The target was a flavin reductase family protein from Actinomycetes.

Target sequence: MTAMTQRLRVPDKLAMRRTMGHFVTGVAVVTTLEDDTPQGMTVNSLTSISLEPPILMVSLNHGSRTGDAIESCGTFGVSILSARQEQVARVFSRPGQNHFAGGDFDVTDNGIHLIKDSLAQAECTVHQAITVGDHRVIFGEVTGAWDRQGAALAFDAGHFGEFFGFGHDPMPWTF

Starting minibinder sequence: GEAEVELDDGDFVLEVYVDDDEIYLSNSNDLYFPMNVEGMTKEEIKESLKKFLKEQFMMDDEEAEKVVEVIMEL

The predicted pose of the binder on its target:
């Protein structure tokens, strides 16, 4: 009965989320402007698409206010969070009126707020946006990028964490 | 069962699913939070849910109680 107990089944929404929850990801904050006011949200749907030209993508819920703002603005930022920024991830997991008031941001010439002390940052222009099912896929051509050494914030089935390599005791090697 | 709870005049939608001994929460951006409640009393579940909602989504007591009430009826 071994192989037969693991049969594939047509997923409902819950099964889809449970299945995808096993895929460990990094955590990013996507930012943009809505009528010259910064907006942003935490995502884990970031993927590299192309090196030449340099393109990344994020997937957002179809009804996302930040997604609407990204398409209207035409410019957005991506901040890949460090392991020390779990609280930033929590703050931006809910759209908010004042997330930007306390102000630890690197602001670009286009007014895009990037999260200060993040592990990596990118500014993008919208290359294409498409609706796929109940989500909006936004492709961004990367016009500027920056990174530093440090540990990334990870997300695994509802838990924020940090990655440690196989068979290795946790040792500080970067920040 | 399943439900949606709208907060912030619809700008924040929390999806809630309850299946057997599991409660699942998801914000509109695919951050997904499973909670196993096997063996917990109703009061323990309510307290655990309130704590999580306040810590993860910065909910105040009124918002958290609203979401907890929806969950407990599913």
């Amino acid at each position: 009965m071994t192989a037969m107990t693991q049969r594939l089944r047509v997923p409902d929404k819950l099964a889809m989320r449970r299945t995808m929850g096993h895929f460990v990801t990094g955590v990013a904050v996507v930012t943009t402007l809505e009528d010259d006011t910064p907006q942003g949200m935490t995502v884990n749907s970031l993927t590299s698409i192309s090196l030449e030209p340099p393109i990344l993508m994020v997937s957002l819920n179809h009804g996302s206010r930040t997604g609407d703002a990204i398409e209207s603005c035409g410019t957005f930022g991506v901040s890949i969070l460090s392991a020390r920024q779990e609280q930033v991830a929590r703050v931006f997991s809910r759209p908010g009126q004042n997330h930007f008031a306390g102000g630890d941001f690197d602001v670009t010439d286009n007014g895009i707020h990037l999260i200060k002390d993040s592990l990596a940052q990118a500014e993008c222009t919208v290359h294409q946006a498409i609706t796929v099912g109940d989500h909006r896929v936004i492709f961004g051509e990367v016009t500027g990028a920056w990174d530093r050494q440090g540990a990334a914030l990870a997300f695994d089935a509802g838990h924020f964490g940090e990655f440690f390599g196989f068979g290795h005791d946790p040792m500080p090697w970067t920040f | 069962g399943e439900a949606e709870v709208e907060l912030d005049d619809g700008d924040f939608v929390l999806e809630v699913y309850v299946d057997d001994d599991e409660i699942y929460l998801s914000n509109s951006n695919d951050l997904y939070f499973p909670m196993n409640v096997e063996g917990m009393t109703k009061e323990e579940i309510k307290e655990s849910l309130k704590k999580f909602l306040k810590e993860q989504f910065m909910m105040d007591d009124e918002e958290a109680e609203k979401v907890v009430e929806v969950i407990m009826e599913l």

Every structure and binding outcome here was computed from predicted complexes, and none was measured.

Trial 1 combined D8L and E63R. The binder bearing both was predicted to engage the target far less tightly than the starting design, and no reliable complex emerged. D8, in a loop, and E63, in the second helix, had both formed salt bridges with target R94. Removing these acids while introducing a positive charge plausibly left that arginine without a partner, though the mutations could not be judged separately.

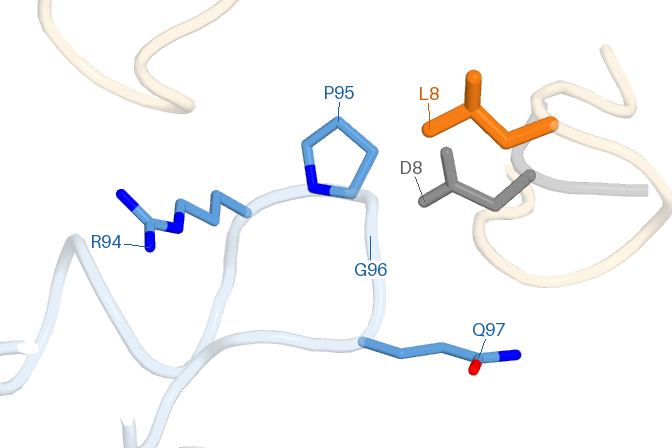
D8L beside target R94, P95, G96 and Q97, with the old side chain gray, the new one orange and target residues blue. Dashes in these pictures mark polar contacts in a single prediction; the text counts only contacts that most of the models share.

Trial 2 tested F12W in the second strand. If this mutation were made, binding would probably be compromised. Tryptophan lay against target R94 and P95 just as phenylalanine had, but a backbone hydrogen bond between binder Q56 and target S93 disappeared. The larger ring may have nudged the neighboring surfaces apart.

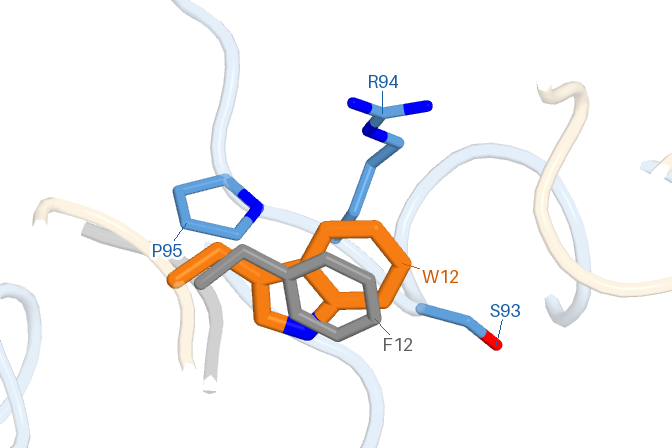
F12W with target S93, R94 and P95.

Trial 3 tested Q56Y in the first helix. Taken alone, this variant was predicted to bind less tightly than the starting design. Glutamine had hydrogen-bonded to target R90 and S93. Tyrosine kept a bond to S93 and reached target F160, but lost both the bond to R90 and the backbone bond to S93. The extra packing apparently did not repay those polar contacts.

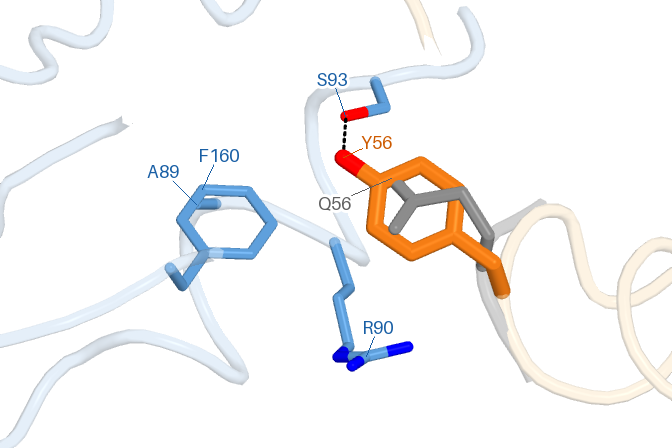
Q56Y with target A89, R90, S93 and F160.

Trial 4 paired S26V with N29S. Adding them was expected to make binding tighter, and both were carried forward. In the third strand, valine packed against target R17, replacing a hydrogen bond from serine. In the following loop, N29 had rested on target M41, whereas the shorter serine hydrogen-bonded to the backbone of target T42. Binder M58 also gained a backbone bond to target R94, although binder N27 lost its bond to target S93. Either mutation could have supplied the benefit.

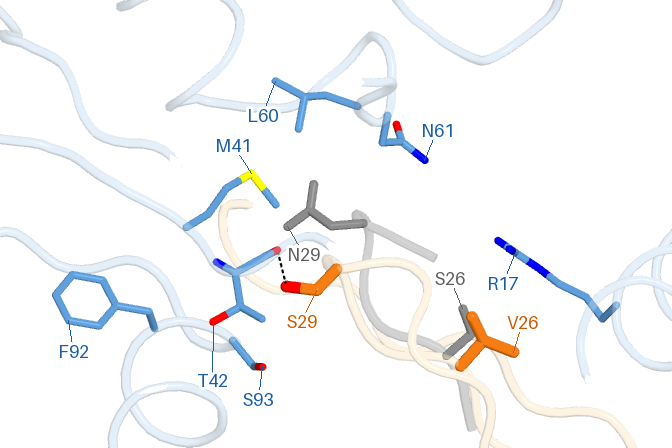
N29S and S26V with target R17, M41, T42, N61 and S93.

Trial 5 combined E2D and D19N. In the model, they left the binder about as good at binding as the best design so far, and neither was kept. E2 had only grazed target K13, and aspartate made no steady contact. D19 had brushed target L14 and R18, while asparagine brushed only L14. These marginal contacts seemed to contribute little.

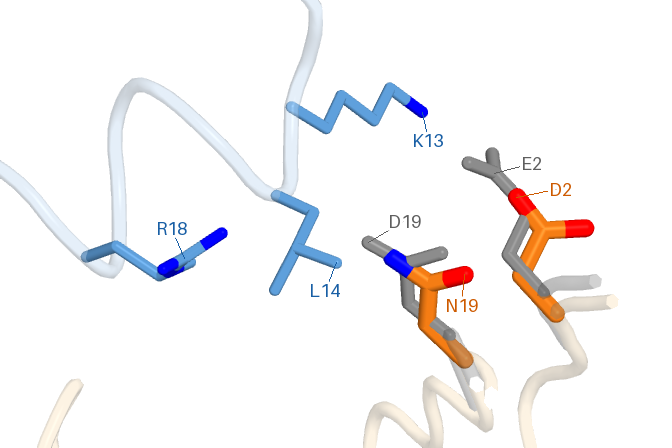
D19N and E2D with target K13, L14 and R18.

Trial 6 combined S29Y and Y32L. This binder was predicted to engage the target less tightly than the best design so far. Tyrosine at 29 gave up the hydrogen bond to target T42 and lay against M41, S93 and P95 instead. In the fourth strand, Y32 had covered target R17, R18, G21 and A157, but leucine retained only the R17 packing and the backbone bond to target G158. This trial alone could not show which loss mattered.

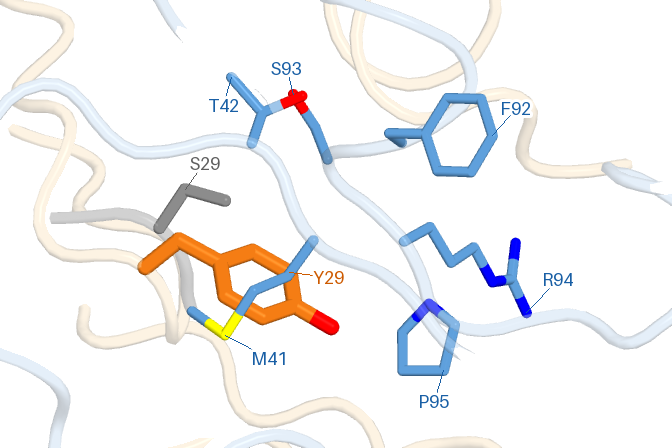
S29Y with target M41, T42, S93 and P95.

Trial 7 combined Y17F and L31N. With these mutations, binding would probably be severely compromised, and the complex could not be modelled with confidence. Binder Y17 had rested on target K13 and L14, while L31 sat against target N44, F155 and F160. Phenylalanine preserved the ring at 17, so placing a polar amide against the target's aromatic patch seemed the likelier problem, though L31N was not tested alone.

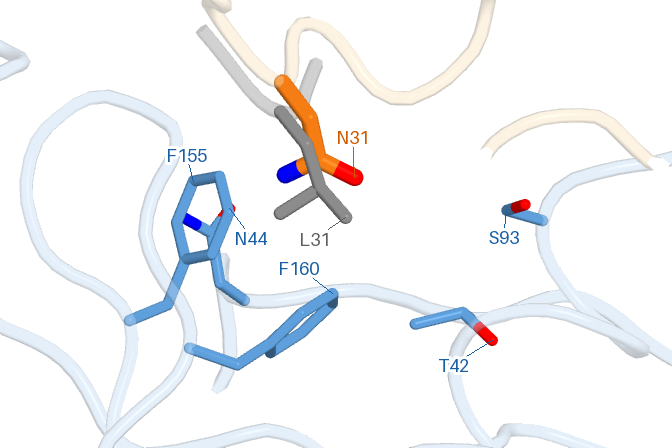
L31N with target T42, N44, F155 and F160.

Trial 8 tested Y32L by itself. The variant was predicted to bind about as tightly as the best design so far, and was not kept. Leucine again preserved the packing on target R17 and the backbone bond to G158, and binder D30 gained packing against R17. Tyrosine's wider coverage thus appeared dispensable, which pointed to S29Y as the liability in trial 6.

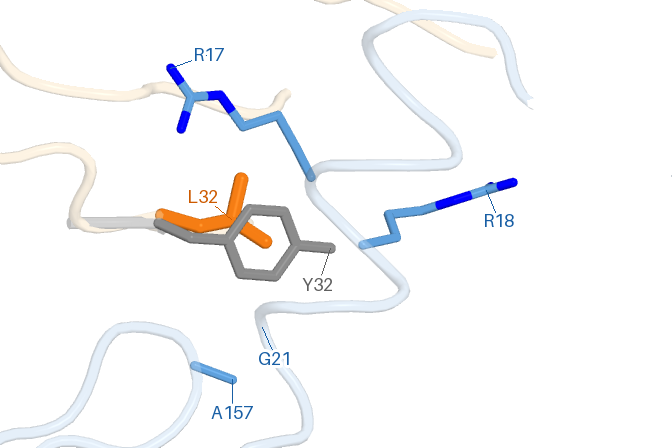
Y32L with target R17, R18, G21 and A157.

Trial 9 tested E55K in the first helix. Adding it was expected to make little difference to binding, and it was not adopted. Glutamate had no lasting target contact, and lysine brought a positive charge near target R90. Any repulsion was apparently mild, perhaps because a flexible side chain at the rim can turn toward solvent.

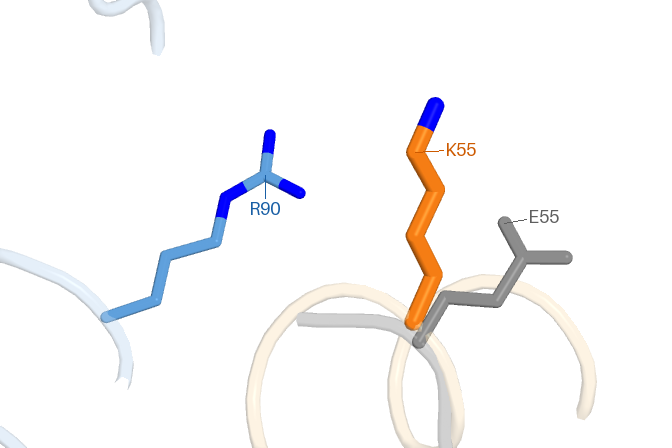
E55K with target R90.

Trial 10 combined Y17E and S29N. In the model, the pair left the binder far worse at binding. Glutamate still touched target L14 but no longer packed on K13. Restoring asparagine at 29 traded the hydrogen bond to target T42 for the earlier M41 contact, and the backbone bond from binder M58 to target R94 vanished. The loss of the ring at 17 and of the serine's anchor may both have contributed.

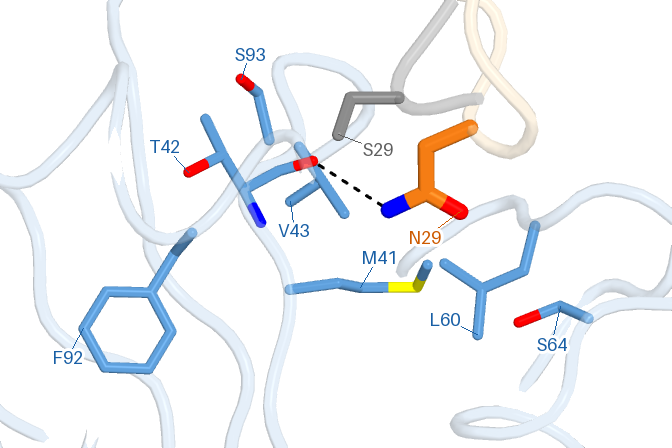
S29N with target M41, T42, V43 and S93.

Trial 11 combined E15H and Y32N. The resulting binder was predicted to engage the target less tightly than the best design so far. E15, in the second strand, had formed a salt bridge with target R17, whereas histidine only skimmed target N61. Asparagine at 32 still touched R17 but, unlike leucine, lost the backbone bond to target G158. Either loss could explain the result, and a new salt bridge from binder E22 to target R18 did not compensate.

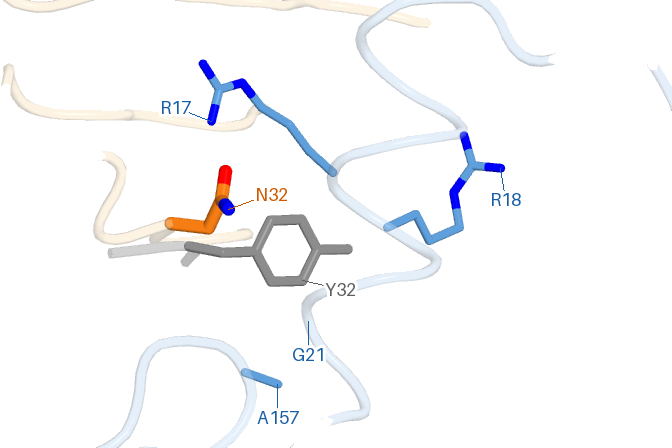
Y32N with target R17, R18, G21 and A157.

Trial 12 combined E2K and L31F. If both were made, binding would probably suffer. Lysine put a positive charge near target K13. Phenylalanine kept leucine's partners and added target V27, T42 and V43, but binder S29 stopped packing on T42. Crowding by the ring or repulsion from the lysine could have outweighed the broader contact.

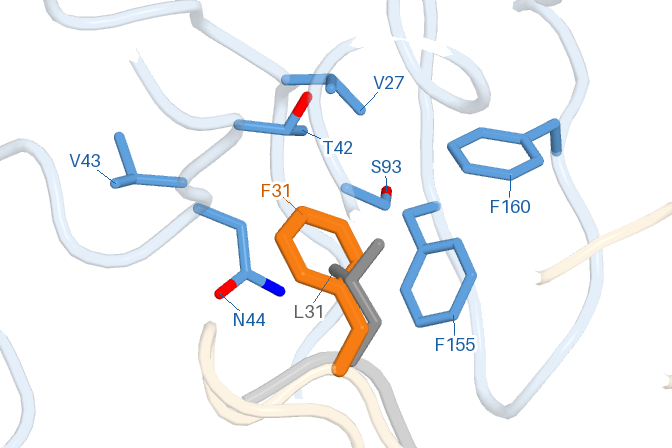
L31F with target V27, T42, V43, N44, F155 and F160.

Trial 13 combined Y32A and E63Y. This variant was predicted to bind less tightly than the best design so far. Alanine kept the backbone bond to target G158 but none of tyrosine's packing. Tyrosine at 63 lay against target P95 instead of pairing with R94, and R94 also lost its salt bridge with binder D8 and its backbone bond with binder M58. As in trial 1, neglecting R94 was a plausible cause, although the smaller side chain at 32 may have shared the blame.

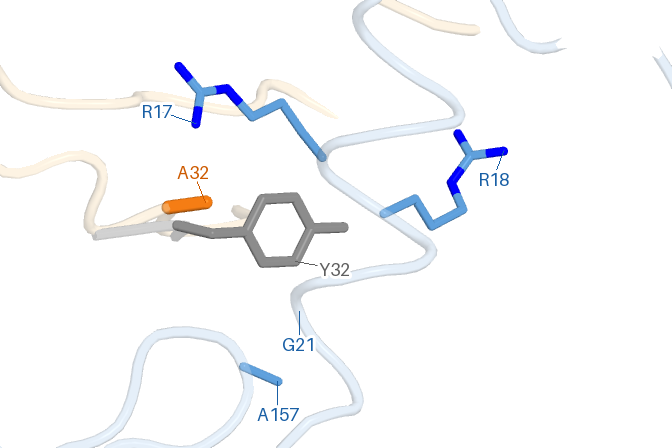
Y32A with target R17, R18, G21 and A157.

Trial 14 combined L14I and M58L. Adding them was expected to tighten binding, and both were carried forward. Binder position 14 had no steady target contact with either side chain. In the loop after the first helix, leucine at 58 kept methionine's packing on target V91 and backbone bond to R94, and also packed against R94. Binder F12 and S28 gained contact with target P95, while binder D11 lost its salt bridge to target R65. A snugger fit around R94 and P95 was a reasonable explanation, but an indirect effect of L14I could not be excluded.

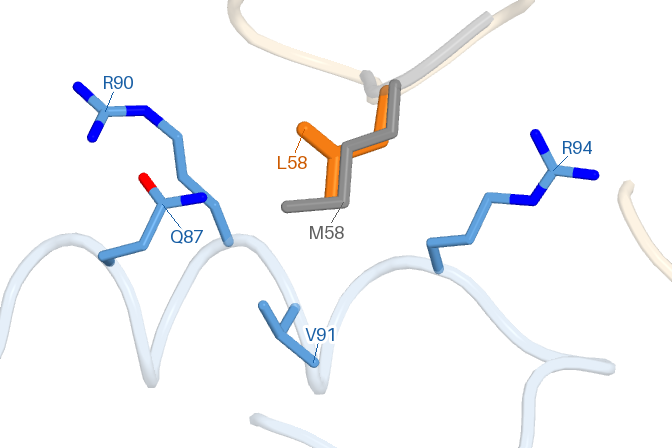
M58L with target Q87, R90, V91 and R94.

Trial 15 tested D30E in the fourth strand. In the model, it left the binder no better or worse at binding, so aspartate stayed. Both acids formed a salt bridge with target R17 and a hydrogen bond to H135. Glutamate added packing on those residues but lost the bond to target N61, apparently an even exchange.

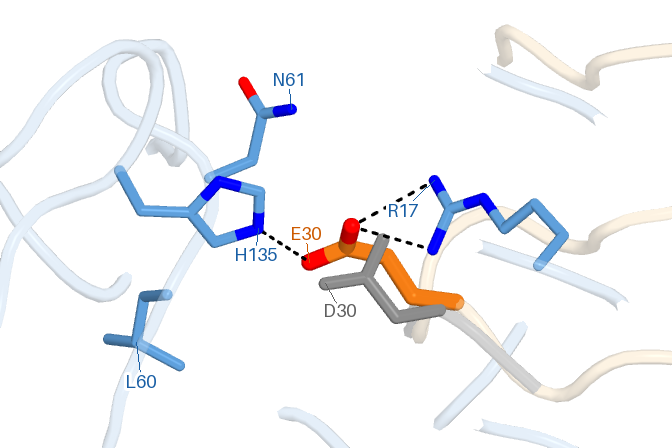
D30E with target R17, L60, N61 and H135.

Trial 16 tested S28N in the loop after the third strand. The binder bearing it was predicted to engage the target more tightly than the best design so far, and the mutation was kept. Serine had packed on target P95, whereas asparagine only lightly touched M41, S93 and P95, so its own contacts did not explain the gain. The effect may have been indirect, since binder D11 recovered its salt bridge with target R65 and also reached P95.

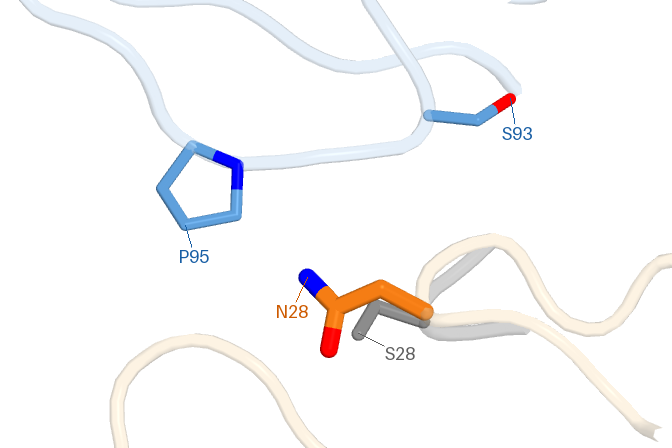
S28N with target S93 and P95.

The best design overall carried L14I, S26V, S28N, N29S and M58L. Its complex was modelled with confidence, and it was predicted to bind far better than the starting design.

Final sequence: GEAEVELDDGDFVIEVYVDDDEIYLVNNSDLYFPMNVEGMTKEEIKESLKKFLKEQFLMDDEEAEKVVEVIMEL

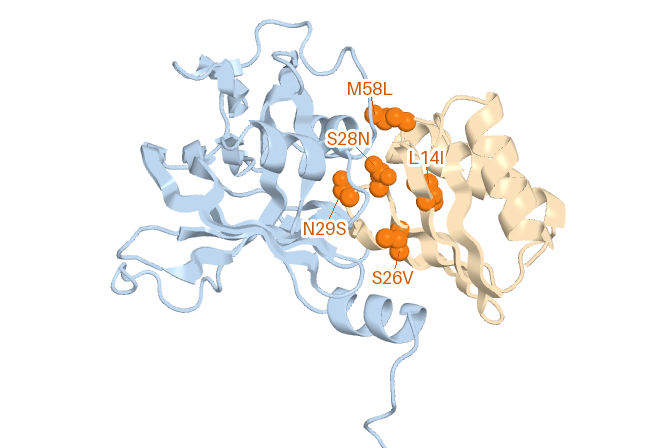
The whole final complex, with the target pale blue, the binder pale orange and side chains that differ from the start shown as orange spheres.

Overall, the predictions favored a binder that met the target's arginines with both acids and nonpolar packing. Target R17 was paired with binder E15 and D30, with either acid serving at 30, and was flanked by V26 and Y32, where leucine also sufficed. Target R94 was held by binder E63, F12 and L58, while binder D11 paired with target R65 and binder Q56 hydrogen-bonded to target R90. Binder L31 and F33 covered the aromatic patch around target F155, binder Y17 lay on target K13 and L14, and a small serine at 29 reached the backbone of target T42.

The predictions argued against larger aromatics at binder positions 12, 29 and 56. Less certainly, because the mutations came in pairs, they also disfavored removing the acids facing target R17 and R94, replacing L31 with a polar or bulkier residue, and losing the ring at binder position 17. The changes E2D, D19N and E55K at the rim made little predicted difference, and wider contact alone was no guarantee of tighter predicted binding.